# Tuning a nanobody against a Pseudomonas regulatory protein

The target is a regulatory protein from Pseudomonas, or possibly one domain of it. The binding site is made of short stretches of helix and the loops beside them.

Target sequence: MKNLSSGEFSDLSAGECLREERNRLGLKQEEMAQIGGVTRNTQGSYERNERRPDTGYLKALHGVGLDVLYVVTGVRSAPSITDISENEAALLTRVRALPPHDQETVHRMVDALGAVAERDSAGRLK

Starting nanobody: EVQLLESGGGEVQPGGSLRLSCAASGFTVSSYWMSWYRQAPGKQREWVSTIFLNGYPLYAESVKGRFTISRDNAKNTLYLQMSSLRAEDTAVYYCAKLAGYNIRRGGEGASWGQGTLVTVKP

Here is the predicted structure of the unmutated complex.
């Protein structure tokens, strides 16, 4: 669950954003330090704003899901496309490739099928 | 139709080795955080290891240096190579496709295999 919308600015310091991201990923300080190639003490100093992580550290953590934009700027990234299934991503790509009037037709079809599914869920299993 | 089919469990002496496999279908293993968990008799299921999207492996302290997580994207299969096994490693081992991006709460909404029993004799 996201606590802030994409583009929303946080008043937290960079170190506090880093700590928040570590907690979101479920990582201990020593684990995030290992991924970032630093000691646990250094990780702690980053989280307290006593030292600043370099780009190598941030690149390594980005690879395991850290929101680097958030840590550096306080502004959360747009939602990752990897939060959707392969089938969902493929569908989105195909819809985006359609002319605008065909995209609108797909929208109407989804609305209609959604109304049917609501009726069906009240009385039967699919 | 997500399915996770574990194999490779068995009985082993202390110091021995086993390789667990988890054949996945209905999704691409490299598109998700994949984890191993274990549950010893009378205990809660505990996290063992996670492989992240970029292939970086992370381990619980109790297994670090003895276990290796890996995946074969061509076979859509997750592995756990276990060595230097100890009696406390006796547990049912579960393969998991995580729904979210938190290794400590990875069981919420996860898809699980049926488990494979590893018994290390005392």
């Amino acid at each position: 669950m996201k606590n802030l919308s994409s583009g929303e600015f946080s008043d937290l310091s960079a170190g506090e954003c880093l700590r928040e991201e570590r907690n979101r990923l479920g990582l201990k300080q020593e684990e995030m330090a290992q991924i970032g190639g630093v000691t646990r003490n250094t990780q702690g100093s980053y989280e307290r704003n006593e030292r600043r992580p370099d780009t190598g550290y941030l690149k390594a953590l980005h690879g395991v899901g850290l929101d680097v934009l958030y840590v550096v700027t306080g502004v959360r990234s747009a939602p990752s496309i990897t939060d959707i299934s392969e089938n969902e991503a493929a569908l989105l790509t195909r819809v985006r490739a359609l002319p605008p009037h065909d995209q609108e037709t797909v929208h109407r079809m989804v609305d209609a099928l959604g109304a049917v599914a609501e009726r069906d869920s009240a009385g039967r299993l699919k | 139709e997500v399915q996770l089919l574990e194999s490779g469990g068995g009985e082993v002496q202390p110091g021995g080795s086993l390789r667990l496999s988890c054949a996945a279908s209905g999704f691409t293993v490299s598109s998700y955080w994949m984890s191993w968990y274990r549950q010893a008799p009378g205990k809660q299921r505990e996290w063992v290891s996670t492989i992240f999207l970029n292939g970086y492996p992370l381990y619980a302290e109790s297994v670090k240096g003895r276990f290796t997580i890996s995946r074969d994207n061509a076979k859509n299969t997750l592995y756990l190579q276990m060595s230097s096994l100890r009696a406390e490693d006796t547990a049912v081992y579960y393969c998991a496709k995580l729904a979210g991006y938190n290794i400590r709460r990875g069981g919420e909404g996860a898809s699980w295999g049926q488990g494979t029993l590893v018994t290390v004799k005392p």

Residues are numbered sequentially along each chain, without an antibody numbering scheme. All structures and binding effects here are computed, and none has been measured in a laboratory.

In the starting model, the nanobody's CDR3 loop runs along target residues Arg24 to Lys28 and reaches Glu31, while CDR2 covers Gln34, Ile35, Gly63 and Val64. Each candidate is made from the best design so far and compared with it, and its changes carry forward only if it ranks better.

## S31N, L53W and Y101I

Binder residues Ser31 and Leu53 make no lasting contact, while Tyr101 hydrogen-bonds to the target's Thr82. With asparagine, tryptophan and isoleucine in their respective places, the candidate ranks worse. Its placement on the target is uncertain. Losing the tyrosine or adding bulk at position 53 could be responsible, but the effects cannot be separated.

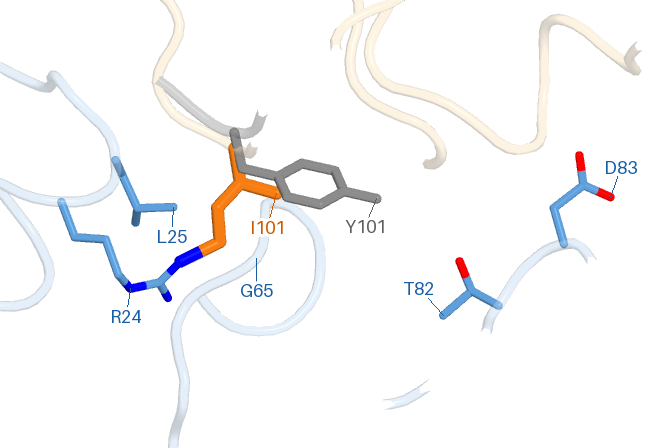
Y101I is shown with the old side chain in gray, the new one in orange, and target residues including Arg24, Leu25 and Thr82 in blue. Each close-up shows one of several predicted models, with close polar atoms joined by dashes; the text follows the consensus of the predictions, so the two can differ.

## F52D

Phe52 in CDR2 rests against the target's Val64. Turning it into aspartate is predicted to destabilize the complex greatly, and no reliable binding arrangement emerges. The likely problem is that a short, charged side chain makes a poor cover for a hydrophobic surface.

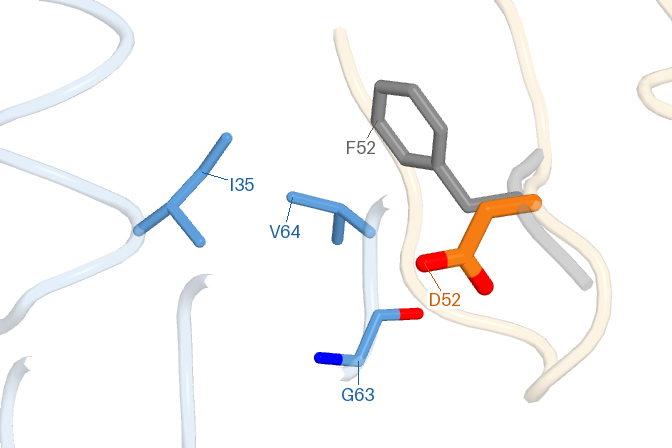
F52D is laid onto the earlier design's pose beside target Ile35, Gly63 and Val64.

## L58M, A99E and I103F

The binder's Leu58 lies against target Glu31 and Ile35, and its Ala99 has no regular partner. Its Ile103 touches target Leu27 and forms a backbone hydrogen bond with Leu25. With methionine, glutamate and phenylalanine substituted, computed binding goes down sharply. The geometry is unresolved, leaving both crowding and the added charge as possible causes.

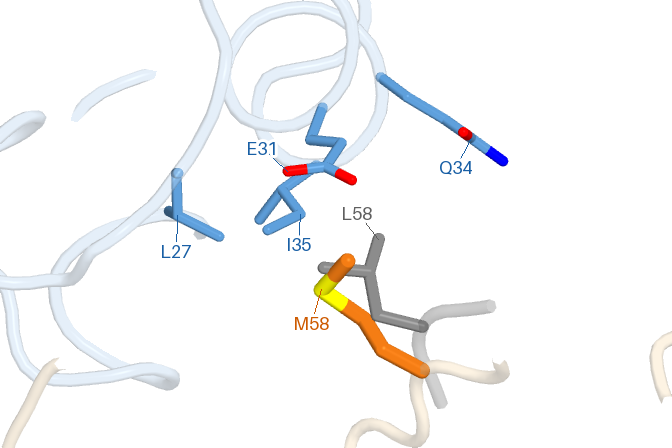
L58M appears with target Leu27, Glu31, Gln34 and Ile35.

## N102R

Asn102 in CDR3 hydrogen-bonds to the backbone of target Arg24 and touches Leu25. With arginine here, the candidate ranks better and becomes the best design so far.

Arg102 lies against both target residues, so its long side chain may repay the lost hydrogen bond with broader contact. Elsewhere, the binder's Phe52 reaches target Ile35. Binder Arg104 gives up its salt bridge to target Glu31, and its neighbor Arg105 takes over its hydrogen bond to the target's Gly26 backbone.

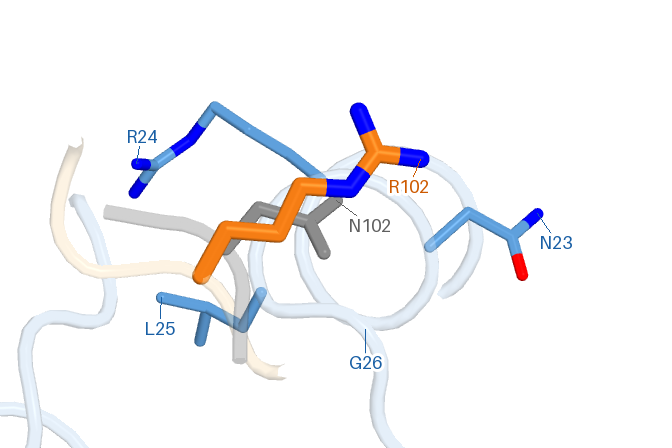
N102R is shown beside target Asn23, Arg24, Leu25 and Gly26.

## L58D, I103P and R105N

Here aspartate replaces binder Leu58, which touches target Glu31 and Ile35, and proline replaces Ile103, the backbone partner of target Leu25. Asparagine replaces Arg105, which bonds to target Gly26 and Glu31.

Predicted binding is greatly reduced, with no dependable pose. Each change is suspect: aspartate could repel Glu31, proline has no backbone NH to donate, and asparagine cannot form a salt bridge.

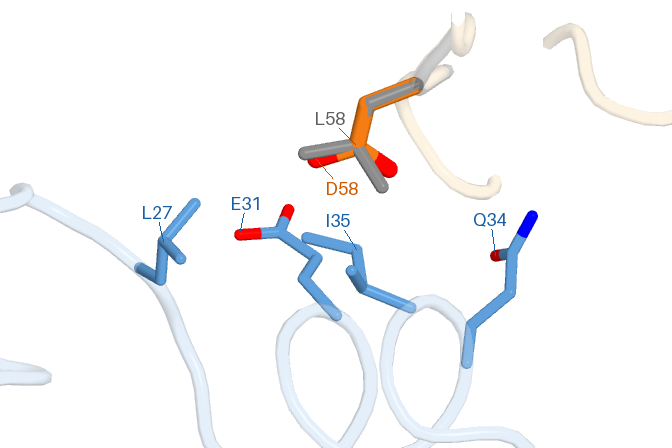
L58D is overlaid on the earlier pose near target Glu31, Gln34 and Ile35.

## W33F, R102T and I103V

The binder's Trp33, Arg102 and Ile103 all meet target Leu25, and Arg102 also touches Arg24. Shrinking them to phenylalanine, threonine and valine gives a candidate that is far inferior by the score.

Phe33 still touches Leu25, Thr102 bonds to the Arg24 backbone, and Val103 keeps the backbone bond while touching target Gly26. Binder Tyr56 and Leu58 lose some contact with target Gln34 and Ile35. A looser fit is plausible, though the contacts hardly explain so large a drop.

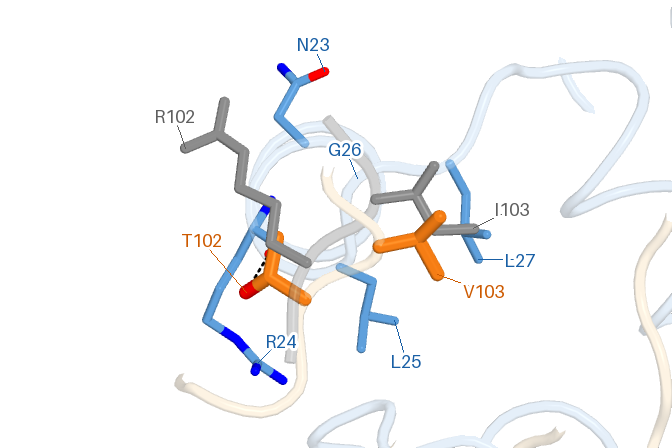
R102T and I103V are shown along target Asn23 to Leu27.

## F52M, Y101I and R102Y

Binder Phe52 now covers target Ile35 and Val64, Tyr101 only grazes target Leu25, and Arg102 lies on target Arg24 and Leu25. With methionine, isoleucine and tyrosine in these positions, the candidate ranks far worse and cannot be placed reliably. Loss of the ring at 52 would fit the F52D result, but the other changes may contribute.

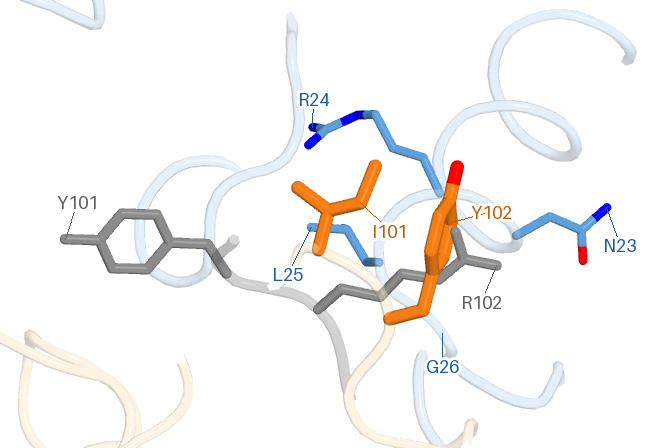
R102Y and Y101I are laid onto the earlier pose beside target Asn23 to Gly26.

## L53A, R102N and E108P

Binder Leu53 and Glu108, neither in steady contact with the target, become alanine and proline. Arg102, lying on target Arg24 and Leu25, returns to asparagine. Predicted binding is improved, making this the best design so far.

The pose shifts. Asn102 hydrogen-bonds to the backbones of target Asn23 and Arg24, binder Tyr101 settles against Arg24, and binder Arg104 again bonds to target Gly26. Ala53 and Pro108 still have no steady partners, so their effect is probably indirect: proline may stiffen CDR3, or alanine may remove awkward bulk.

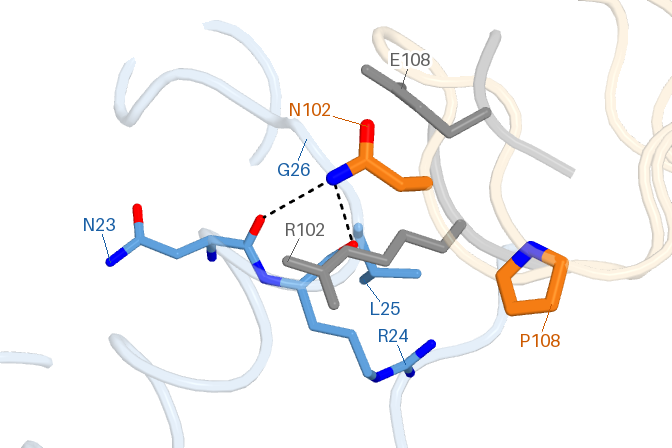
R102N and E108P are shown with target Asn23 to Gly26, with the old binder laid onto the new pose.

## Y101G, N102R and I103L

Binder residues Tyr101, Asn102 and Ile103 hydrogen-bond along target Asn23 to Leu25, with Ile103 also touching Leu27. Changing them to glycine, arginine and leucine is predicted to destabilize the complex severely. No clear pose results. Arginine at 102 helps in the starting design, so the cause may be its new context, a floppier loop with glycine, or leucine's different shape.

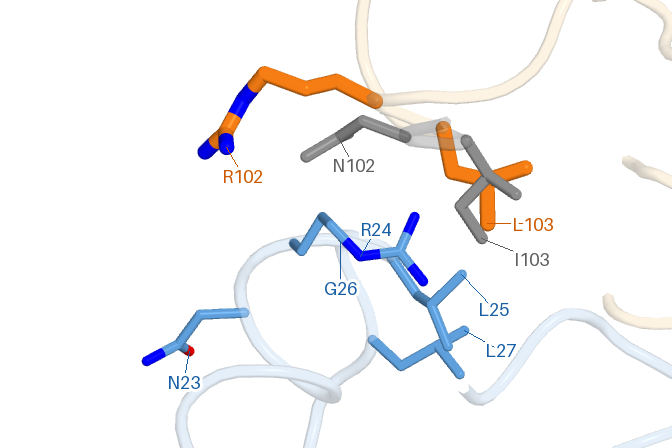
N102R and I103L appear beside target Asn23 to Leu27.

## L58F, Y101W and R104G

Binder Leu58 and Tyr101, resting on target Glu31 and Arg24 respectively, grow into phenylalanine and tryptophan. Binder Arg104, which contacts target Gly26, Lys28 and Glu31, becomes glycine. Computed binding goes down steeply, and the arrangement is uncertain. Removing the arginine's salt bridge is a plausible cause, though the larger rings may also fit badly.

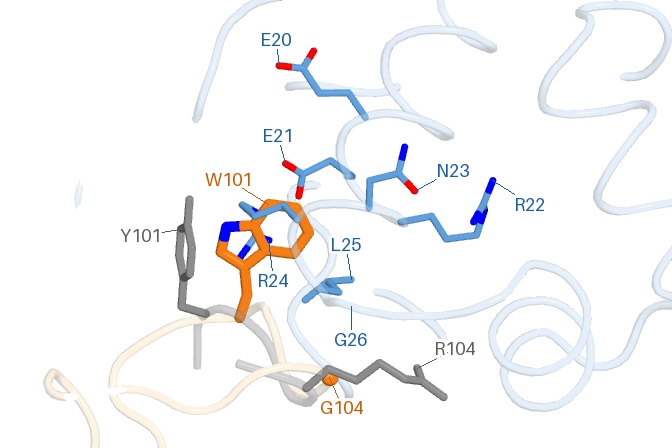
Y101W and R104G are overlaid on the earlier pose with target Glu20 to Gly26.

## L58K

This candidate puts lysine in place of binder Leu58, which touches target Glu31. It ranks far worse and yields no trustworthy pose. Although lysine could in principle pair with glutamate, the position seems to need compact, nonpolar packing more than an opposite charge.

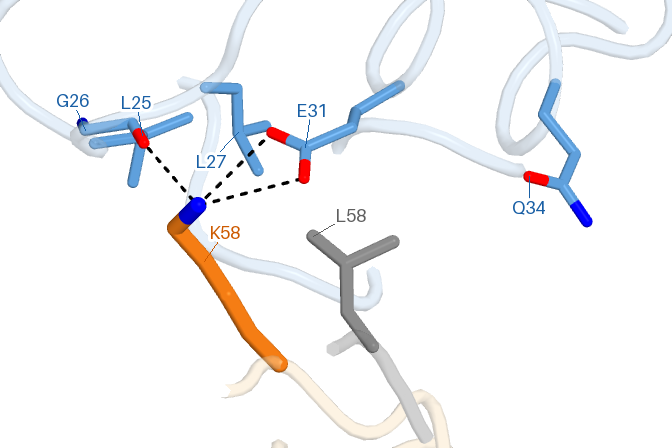
L58K is shown near target Leu27, Glu31 and Gln34.

## P57K

Pro57 in CDR2, which has no consistent target contact, becomes lysine. Predicted binding is essentially unchanged, so proline stays. Lys57 finds no partner either, although binder Trp33 gains contact with target Gly65. The position probably tolerates the change because it lies outside the interface.

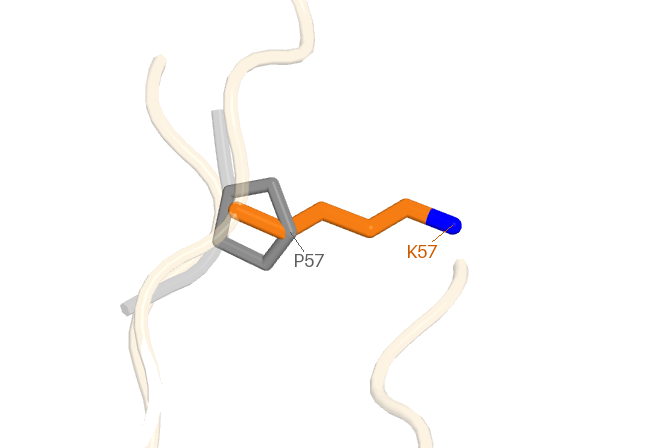
P57K is shown with no target residue close enough to draw.

## F52V

Valine takes the place of binder Phe52, which sits on target Val64. The candidate is far inferior by the score, and its pose is unresolved. Together with F52D, this suggests that being hydrophobic is not enough and that the ring's reach or flat shape matters.

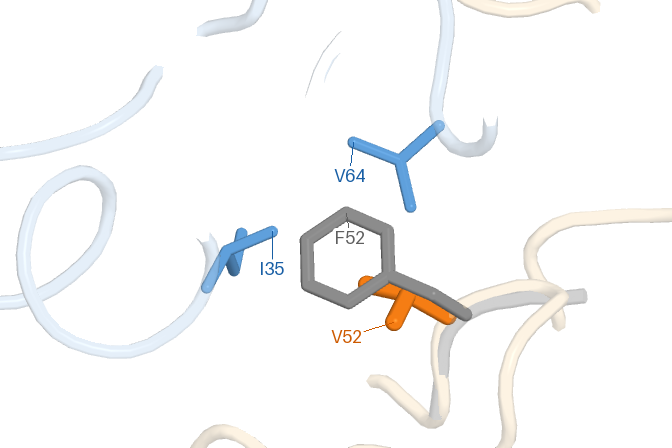
F52V appears with target Ile35 and Val64.

## N54Y

Asn54 in CDR2 hydrogen-bonds to the backbone of target Gly63. With tyrosine there, predicted binding is greatly reduced. Tyr54 only brushes Gly63, and binder Asn102 loses its bond to target Asn23. The ring is probably too long to reproduce the small amide's hydrogen bond.

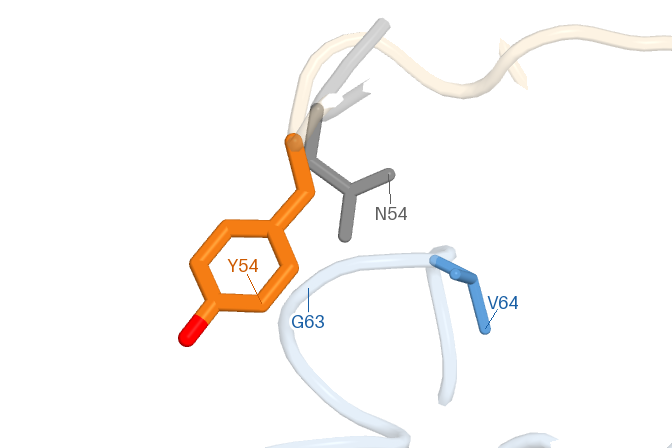
N54Y is shown next to target Gly63 and Val64.

## Y56L, Y59F and I103L

Binder Tyr56 hydrogen-bonds to target Gln34 and leans on Ile35, Tyr59 skims target Glu31, and Ile103 meets target Leu25 and Leu27. With leucine at 56 and 103 and phenylalanine at 59, the candidate ranks far worse.

Leu56 keeps the Ile35 contact but loses the hydrogen bond, and Phe59 only grazes Gln34. Leu103 retains its partners, yet binder Tyr101 and Asn102 stop packing against target Arg24. The damage may therefore be spread over both loops.

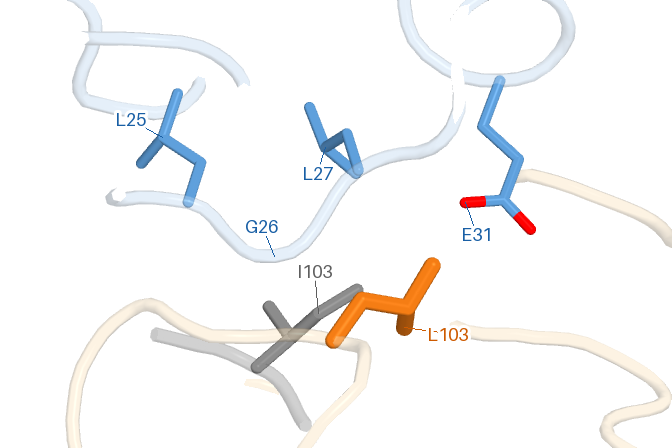
I103L is shown with target Leu25, Gly26, Leu27 and Glu31.

## W33H, A99D and P108E

Trp33 in CDR1 spans target Leu25 and Val64, while binder Ala99 and Pro108 have no steady partners. When they become histidine, aspartate and glutamate, computed binding goes down.

His33 touches Val64 and bonds to its backbone but no longer reaches Leu25, and neither new acid engages the target. Binder Tyr101 shifts from target Arg24 to Leu25 and Gly65. The smaller ring, the added charges or the lost proline could each contribute.

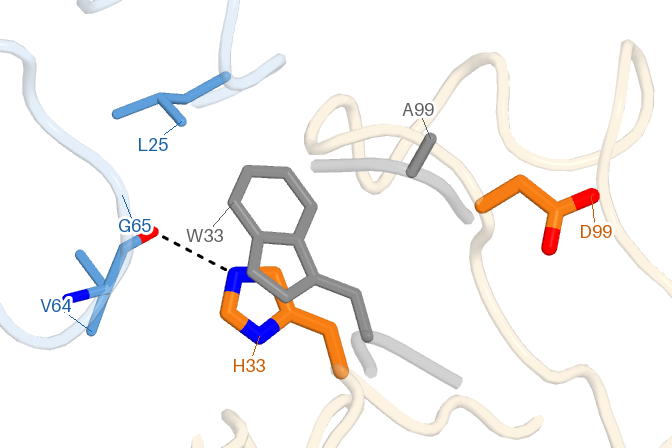
W33H and A99D appear with target Leu25, Val64 and Gly65.

## R104S

Binder Arg104 bonds to the target's Gly26 backbone, lies against the like-charged Lys28 and forms a salt bridge with Glu31. Substituting serine is predicted to destabilize the complex greatly. No convincing pose remains, probably because serine has neither the length nor the charge to make these contacts.

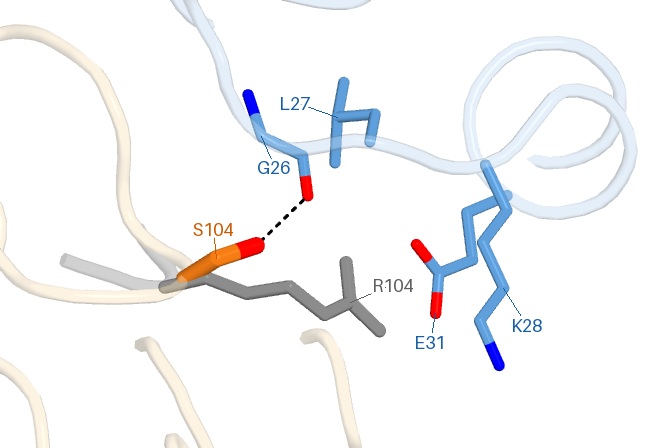
R104S is shown beside target Gly26, Leu27, Lys28 and Glu31.

## The best design overall

The candidate made with L53A, R102N and E108P ranks highest.

Final sequence: EVQLLESGGGEVQPGGSLRLSCAASGFTVSSYWMSWYRQAPGKQREWVSTIFANGYPLYAESVKGRFTISRDNAKNTLYLQMSSLRAEDTAVYYCAKLAGYNIRRGGPGASWGQGTLVTVKP

Because position 102 returns to asparagine, this design differs from the start only by L53A and E108P. It ranks far better than the start, though no candidate separates the two changes. Its predicted interface is moderately confident, and whether it really binds is unknown.

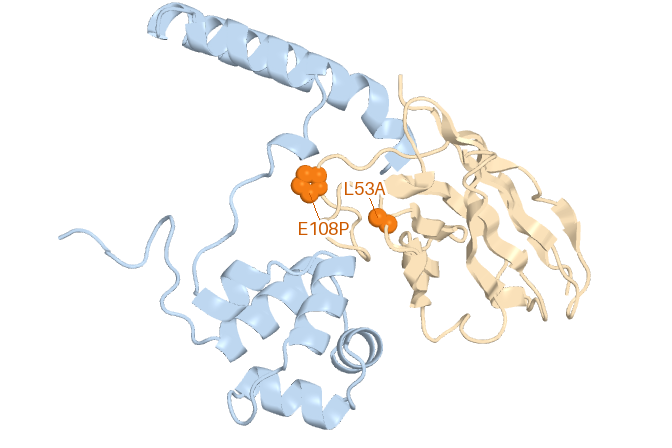
The final complex is shown with the target in pale blue, the binder in pale orange and the side chains that differ from the start as orange spheres.

## What this target wants from a binder

Single changes give the clearest guidance. The predictions favor an aromatic ring at binder position 52 against target Val64, and a small hydrogen-bonding amide at 54 for the Gly63 backbone. Near target Glu31, they favor nonpolar leucine at 58 and long, positive arginine at 104.

Evidence from combined changes is less direct. It favors keeping binder Trp33 over target Leu25 and Val64, Tyr56 against target Gln34 and Ile35, and Tyr101 and Ile103 along target Arg24 to Leu27. Binder position 102 can take asparagine or, in the starting context, arginine. Alanine at 53 and proline at 108 are favored as a pair despite making no steady contact.

The predictions argue against shrinking residues 52 or 104, putting a bulky ring at 54, or placing a charge at 58. Every candidate that changes several contact residues together also ranks far worse, so these side chains are best varied one at a time.